# Mutating a nanobody against prefoldin subunit 4

The starting design is a nanobody that sets its CDR2 and CDR3 loops against helices of prefoldin subunit 4 from Gamasina.

Starting design: QVQLVESGGGLVQAGDSLRLACAASGITLSDYSVGWFRQAPGKEREYIARIRADVGLTYYADSVKGRYTISRDNAKNTAYLQMNSLKPEDTANYYCAAGKNRFSSLRAESYDYWGQGTQVTVSS

Target: MTQTLSSDEVNITVEDQLQINQFARHNQNLQELEAAIKAKNEEVQKLQDAADELMLGEDEDQIPYKMGDVFIDLPSDEIQGRLDADKEELERQISEYKDQIAQLKARMTELKTTLYGKFGSNINLEA

Folding the sequences together gives this model.
Amino acid sequence: MTQTLSSDEVNITVEDQLQINQFARHNQNLQELEAAIKAKNEEVQKLQDAADELMLGEDEDQIPYKMGDVFIDLPSDEIQGRLDADKEELERQISEYKDQIAQLKARMTELKTTLYGKFGSNINLEA
Amino acid sequence: QVQLVESGGGLVQAGDSLRLACAASGITLSDYSVGWFRQAPGKEREYIARIRADVGLTYYADSVKGRYTISRDNAKNTAYLQMNSLKPEDTANYYCAAGKNRFSSLRAESYDYWGQGTQVTVSS
């Protein structure tokens, strides 16, 4: 997505151009963070599905569990603990990414106010 | 070749302020996330603050939030940690670290380069 100015009759300082570039950079980061959160939520769902399958299966002494490039047989309750820990870590990362999104949105709102106030309809900051 | 050098540590009294600097050479620091860590004697290393590469988004651990401020001066290739309202429990060796993670990880393993540390001692 590109942030653009109407040309020809608008004076643009170096500072103005830096602010426009900064808005575009924040918007790109926002989109990337949203995509990363979506991917992590999908991963959380896969872990939940695996945990649900484990609960529905018969109790087994040993169940294959992937560790890196190899499988290791583990008790069902130990695998459940590992799935829970992985899910908690993903949720922690999602929470930190949401904090970054909030910071970006605040900065973008401030830039919108400044740039629309200066240029009015001569600038388009909407994607 | 890549070097991070912390400075600004010292002995101060509770309630004082101190500013740590992390001067980088061999890398352009704005391309890296910069984290500050601390380690008190006998304790595990604690991740306390980060400024993200490029856009400079910040994170603070609860133990220091509201008292510490991380910043970066790209012209000097230096990151800073402003520490206000220091407490005796802030006594530790402070390390800066730089890493190229796409999105911040709050873990030491995400950092490629480390400084040697600077000691901060806060007396009561």

In CDR2, Arg50 and Asp54 form salt bridges with target Glu96 and Arg25, while Val55 and Leu57 supply packing. In CDR3, Arg102 pairs with target Glu32, and Phe103 lies against target Glu32, Leu33, Ala36 and Tyr97.

All structures and outcomes here are computed predictions, not laboratory measurements. Numbering is sequential along each chain, and residues belong to the nanobody unless marked as the target's.

Variant 1. What happens with Val55 to Gln and Phe103 to Ala? Result: The pair is predicted to be severely damaging, so the start remains the working design. The variant cannot be placed reliably. Losing the aromatic ring and putting a polar group against target Arg25, His26 and Asn29 may undermine both loops.

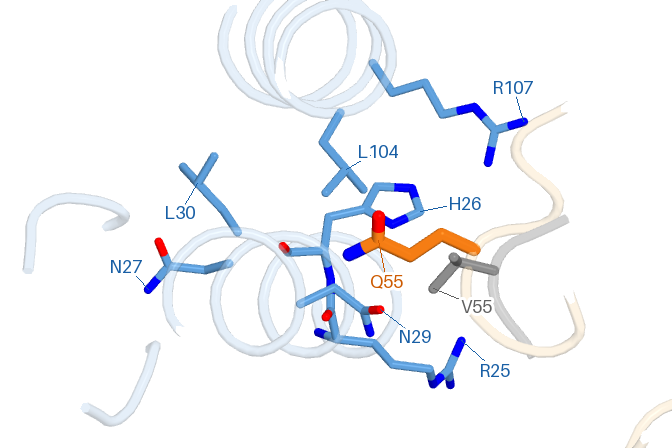
Val55 to Gln on the earlier pose near target Arg25, His26 and Asn29, with the old side chain gray, the new one orange and target residues blue. These views use one predicted model apiece and draw its polar contacts as dashes; the discussion ignores those that don't recur across predictions.

Variant 2. How do Gly56 to Arg and Leu57 to Met fare? Result: They are computed to be strongly unfavorable. Originally, the Gly56 backbone hydrogen-bonds to target Arg107, and Leu57 rests on target Gln100, Gln103 and Leu104. No dependable pose emerges, so repulsion between the arginines is only a possibility.

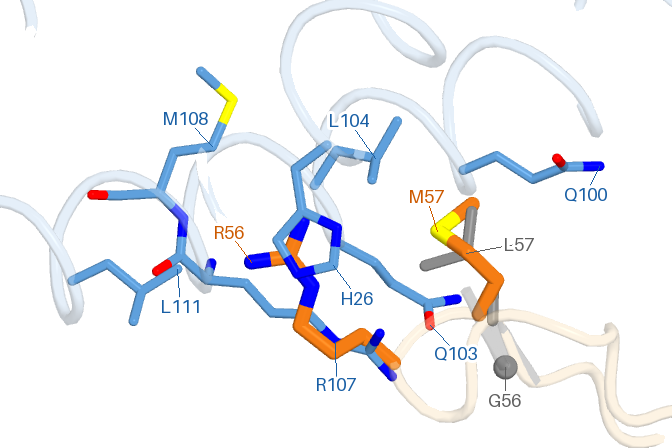
Gly56 to Arg and Leu57 to Met on the earlier pose, near target Gln103, Leu104 and Arg107.

Variant 3. What does Ser105 to Thr do? Result: It is predicted to be advantageous and enters the working design. Serine has no consistent partner, whereas threonine grazes target Arg92, Gln93 and Glu96. Its extra methyl group may fill a little space or steady CDR3.

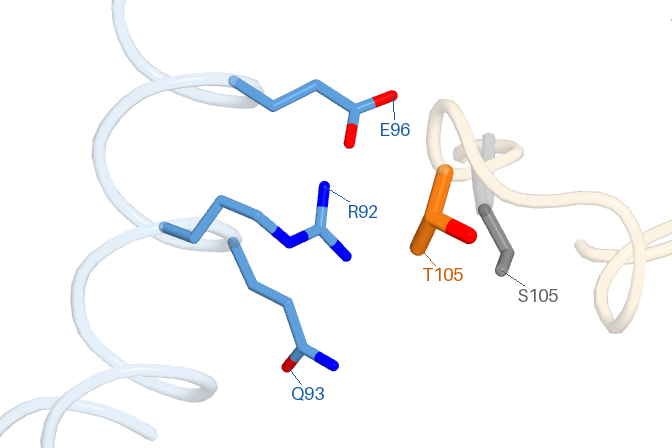
Ser105 to Thr beside target Arg92, Gln93 and Glu96.

Variant 4. What follows from Thr58 to Gln and Phe103 to Leu? Result: The combination is computed to be unfavorable and is dropped. In the working design, Thr58 makes a backbone hydrogen bond with target Gln103, and Phe103 covers target Glu32, Leu33 and Tyr97. The variant's placement is too uncertain to reveal a cause.

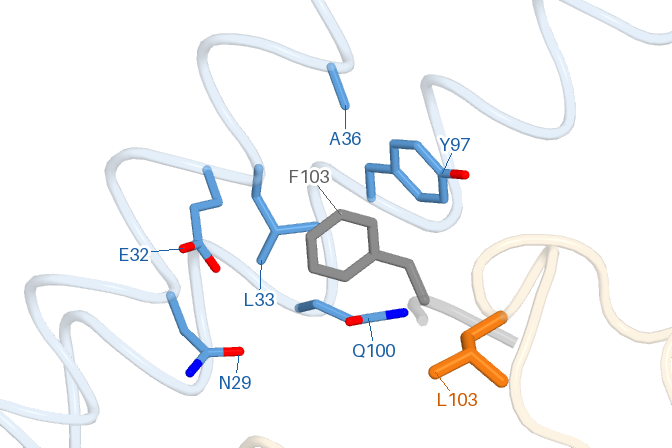
Phe103 to Leu on the earlier pose, near target Glu32, Leu33 and Tyr97.

Variant 5. What about Val55 to Trp with Ser104 to Asn? Result: This is predicted to be highly damaging. Val55 fits against target His26 and Asn29, while Ser104 only skims target Glu96 and Gln100. Tryptophan may be too bulky for the valine's site, though there is no trustworthy pose to check.

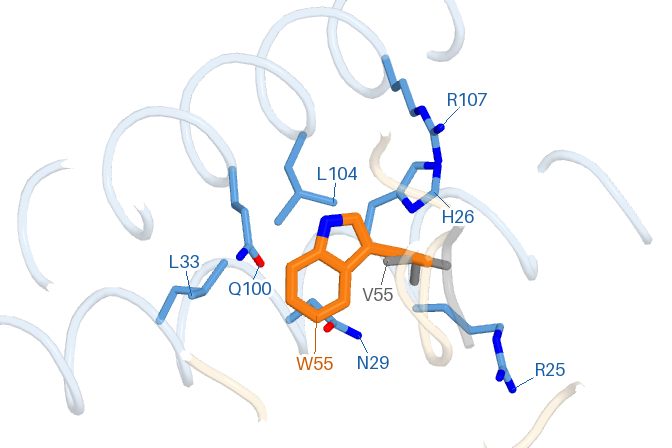
Val55 to Trp on the earlier pose, near target His26, Asn29 and Arg107.

Variant 6. How does Phe103 to Leu fare with Leu106 to Gly? Result: The pair is computed to be favorable, and both are kept. Leu103 gives up the ring's packing and makes a backbone hydrogen bond with target Tyr97. Position 106 largely releases target Glu96, which framework Tyr47 now touches and hydrogen-bonds. Glycine may make room for that tyrosine, offsetting losses that include the Asp54 salt bridge.

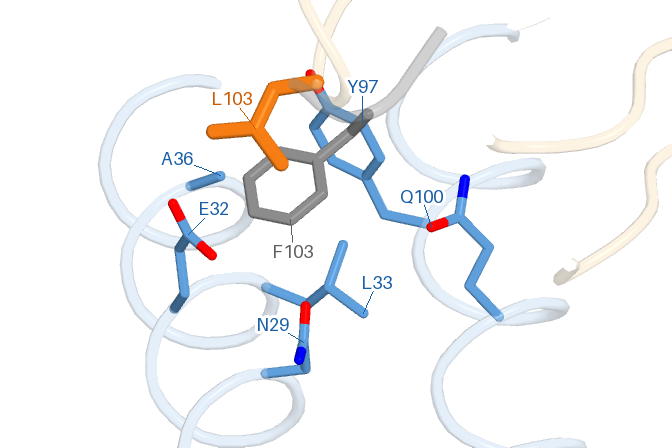
Phe103 to Leu beside target Glu32, Leu33 and Tyr97.

Variant 7. What is the effect of Gly56 to Asp and Arg102 to Lys? Result: Together they are predicted to be advantageous and are carried forward. Position 56 goes from a glancing contact to a backbone hydrogen bond with target Arg107, whose positive charge may suit aspartate. Position 102 loses its salt bridge to target Glu32, while Leu103 settles against target Tyr97. Neither mutation can be credited alone.

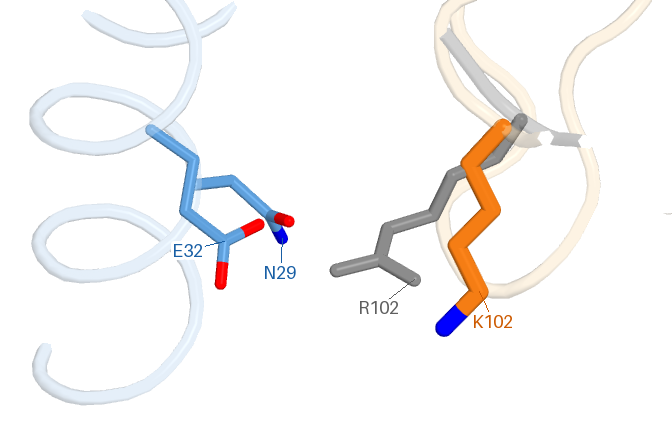
Arg102 to Lys near target Asn29 and Glu32.

Variant 8. What comes of Thr58 to Gln, Tyr59 to Asn and Leu103 to Lys? Result: The set is computed to be very unfavorable. Its binding mode is unresolved. Replacing Tyr59, which leans on target Glu96, and putting a charge where Leu103 meets target Tyr97 could each cost packing.

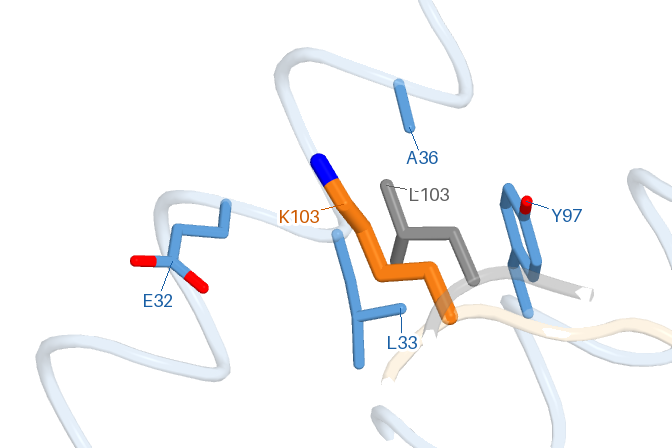
Leu103 to Lys near target Glu32, Leu33 and Tyr97.

Variant 9. How do Arg52 to Asn, Leu103 to Phe and Ser104 to Gln perform? Result: Computed to be favorable, all three join the working design. Asn52 keeps a hydrogen bond to target Gln100 but loses the one to target Asn29. Phe103 reaches beyond target Tyr97 to target Asn29, Glu32 and Leu33, plausibly because a ring offers more surface. Position 104 gains a backbone hydrogen bond with target Gln100, as Gly106 does with target Glu96.

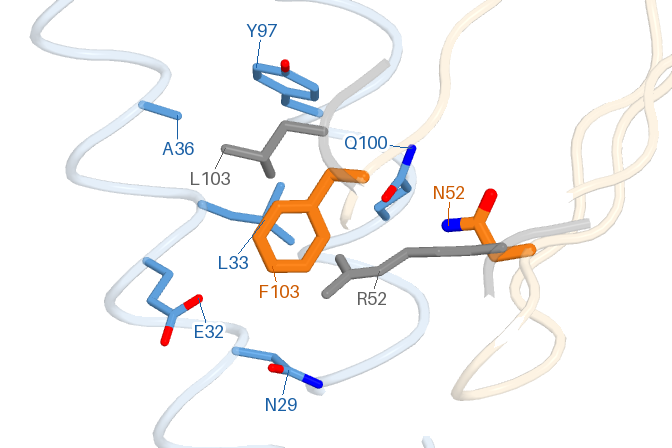
Leu103 to Phe and Arg52 to Asn among target Asn29, Leu33, Tyr97 and Gln100.

Variant 10. What does Ser110 to Asp do? Result: It is predicted to be tolerated, with essentially no change, and is not adopted. Neither side chain engages the target consistently, which probably explains the indifference.

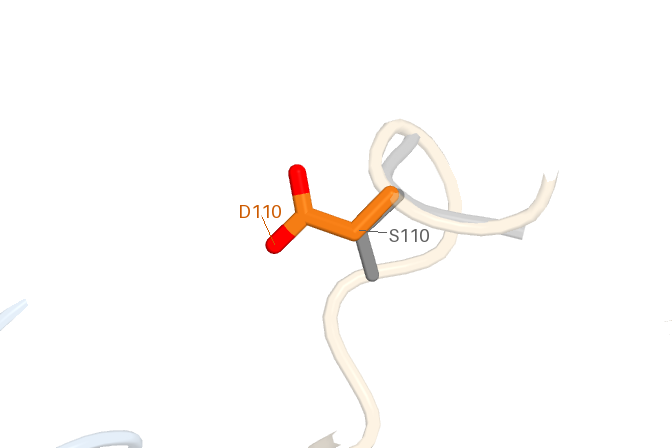
Ser110 to Asp, with no target residue near enough to draw.

Variant 11. What happens with Thr105 to Ser, Gly106 to Phe and Arg107 to Ser? Result: These are predicted to be strongly damaging. Position 105 loses its packing against target Gln93, Glu96 and Tyr97, and position 107 leaves target Glu89. Phe106 lies on target Glu96 while Tyr47 and Tyr59 lose hold of it, suggesting that the new ring displaces them.

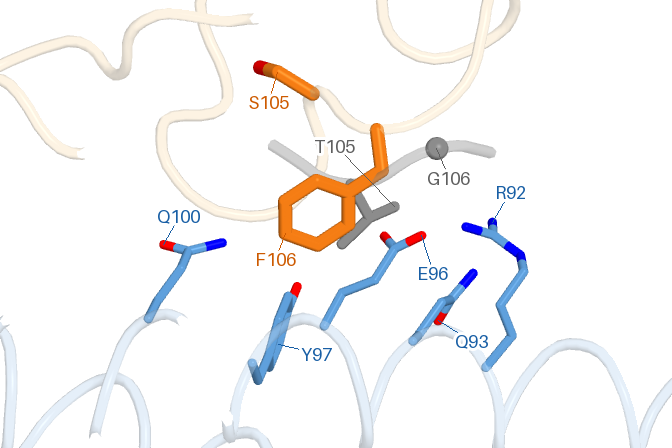
Gly106 to Phe and Thr105 to Ser near target Gln93, Glu96 and Tyr97.

Variant 12. What about Lys102 to Leu with Arg107 to Ser? Result: The pair is computed to be unfavorable. In the current working design Lys102 forms a salt bridge with target Glu32, which uncharged leucine only brushes. Ser107 trades packing on target Glu89 for hydrogen bonds to it and target Gln93, apparently too little compensation, and Tyr59 leaves target Glu96.

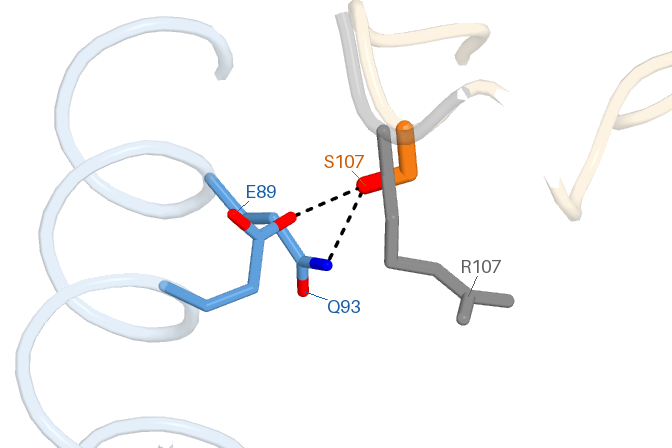
Arg107 to Ser beside target Glu89 and Gln93.

Variant 13. How does Asn52 to Tyr fare? Result: This mutation alone is predicted to be severely damaging. Tyrosine keeps the hydrogen bond to target Gln100 and adds packing there, but target Glu96 loses its Tyr47 hydrogen bond and Tyr59 contact. The larger side chain seems to gain locally at its neighbors' expense.

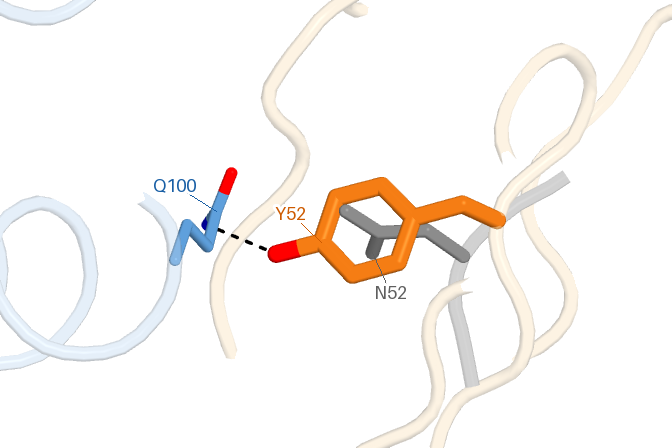
Asn52 to Tyr beside target Gln100.

Variant 14. What follows from Asn52 to Asp and Phe103 to Leu? Result: The outcome is computed to be highly unfavorable. Asp52 loses the hydrogen bond to target Gln100, perhaps because it lacks asparagine's donor group. Of the ring's partners, Leu103 retains only target Tyr97, and the backbone bonds from Gln104 and Gly106 to the target disappear.

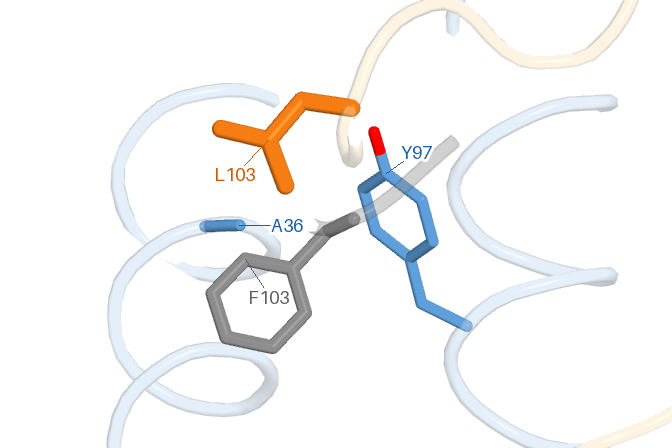
Phe103 to Leu near target Ala36 and Tyr97, with the old binder laid onto the new pose.

Variant 15. What comes of Val55 to Gly, Lys102 to Leu and Gln104 to Val? Result: They are predicted to be very damaging. Gly55 abandons target His26 and Arg107, and Leu102 swaps the salt bridge for packing around target Glu32. Val104 keeps the backbone bond to target Gln100. The nanobody shifts, possibly for lack of anchors, and Tyr47 and Asn52 lose their hydrogen bonds to the target.

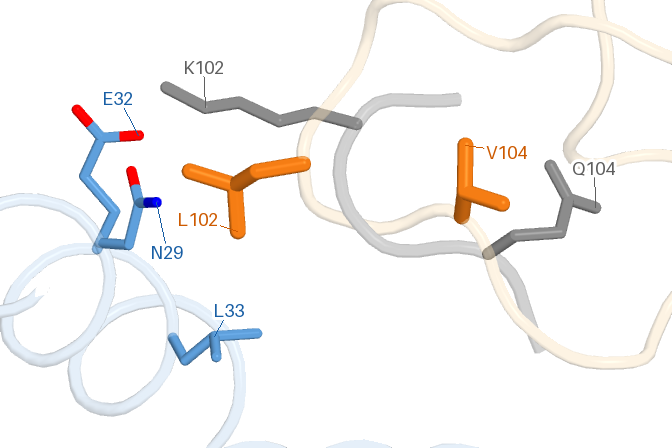
Lys102 to Leu and Gln104 to Val, with target Asn29, Glu32 and Leu33.

Variant 16. How do Asn52 to Gln, Val55 to Gly and Gly106 to Tyr perform? Result: The set is computed to be strongly unfavorable. Gln52 no longer hydrogen-bonds to target Gln100, and Gly55 sheds the valine's packing. Tyr106 bonds to target Arg92 and covers target Glu96, seemingly at the cost of Tyr47's contacts there.

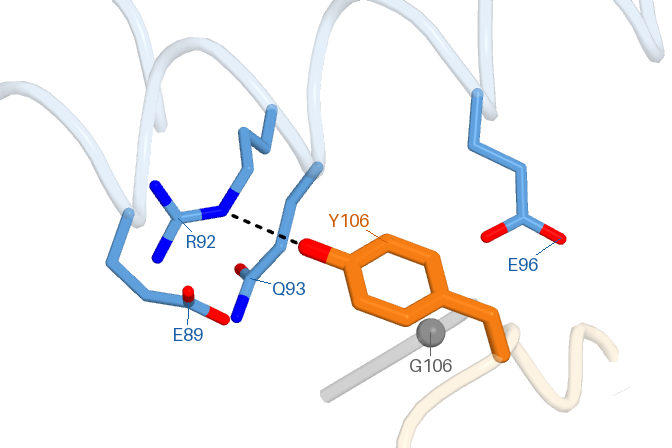
Gly106 to Tyr near target Arg92, Gln93 and Glu96.

The best design overall is variant 9, which carries Arg52 to Asn, Gly56 to Asp, Arg102 to Lys, Ser104 to Gln, Ser105 to Thr and Leu106 to Gly. It is computed to be far more favorable than the start, with moderate confidence in its interface.

Final design: QVQLVESGGGLVQAGDSLRLACAASGITLSDYSVGWFRQAPGKEREYIARINADVDLTYYADSVKGRYTISRDNAKNTAYLQMNSLKPEDTANYYCAAGKNKFQTGRAESYDYWGQGTQVTVSS

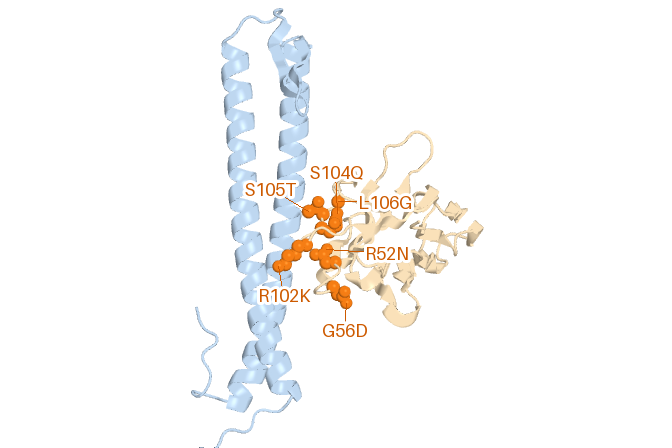
The final complex, with the target pale blue, the nanobody pale orange and side chains that differ from the start as orange spheres.

The predictions favor a binder that surrounds target Glu96 with a positive charge at Arg50, aromatic rings at Tyr47 and Tyr59, and the backbone of a glycine at 106. In CDR2, they prefer a compact amide at 52 for target Gln100, modest hydrophobic side chains at 55 and 57, and possibly aspartate at 56 near target Arg107. In CDR3, they favor a positive residue at 102 for target Glu32 and threonine at 105, the only gain shown in isolation. Phenylalanine at 103 spans target Leu33 and Tyr97, although leucine also appears in improved designs.

The predictions argue against tyrosine at 52 and, from combined mutations only, against replacing Val55, putting an aromatic ring at 106 or removing the charge at 102. New local contacts tend not to pay when they pull Tyr47 or Tyr59 away from target Glu96.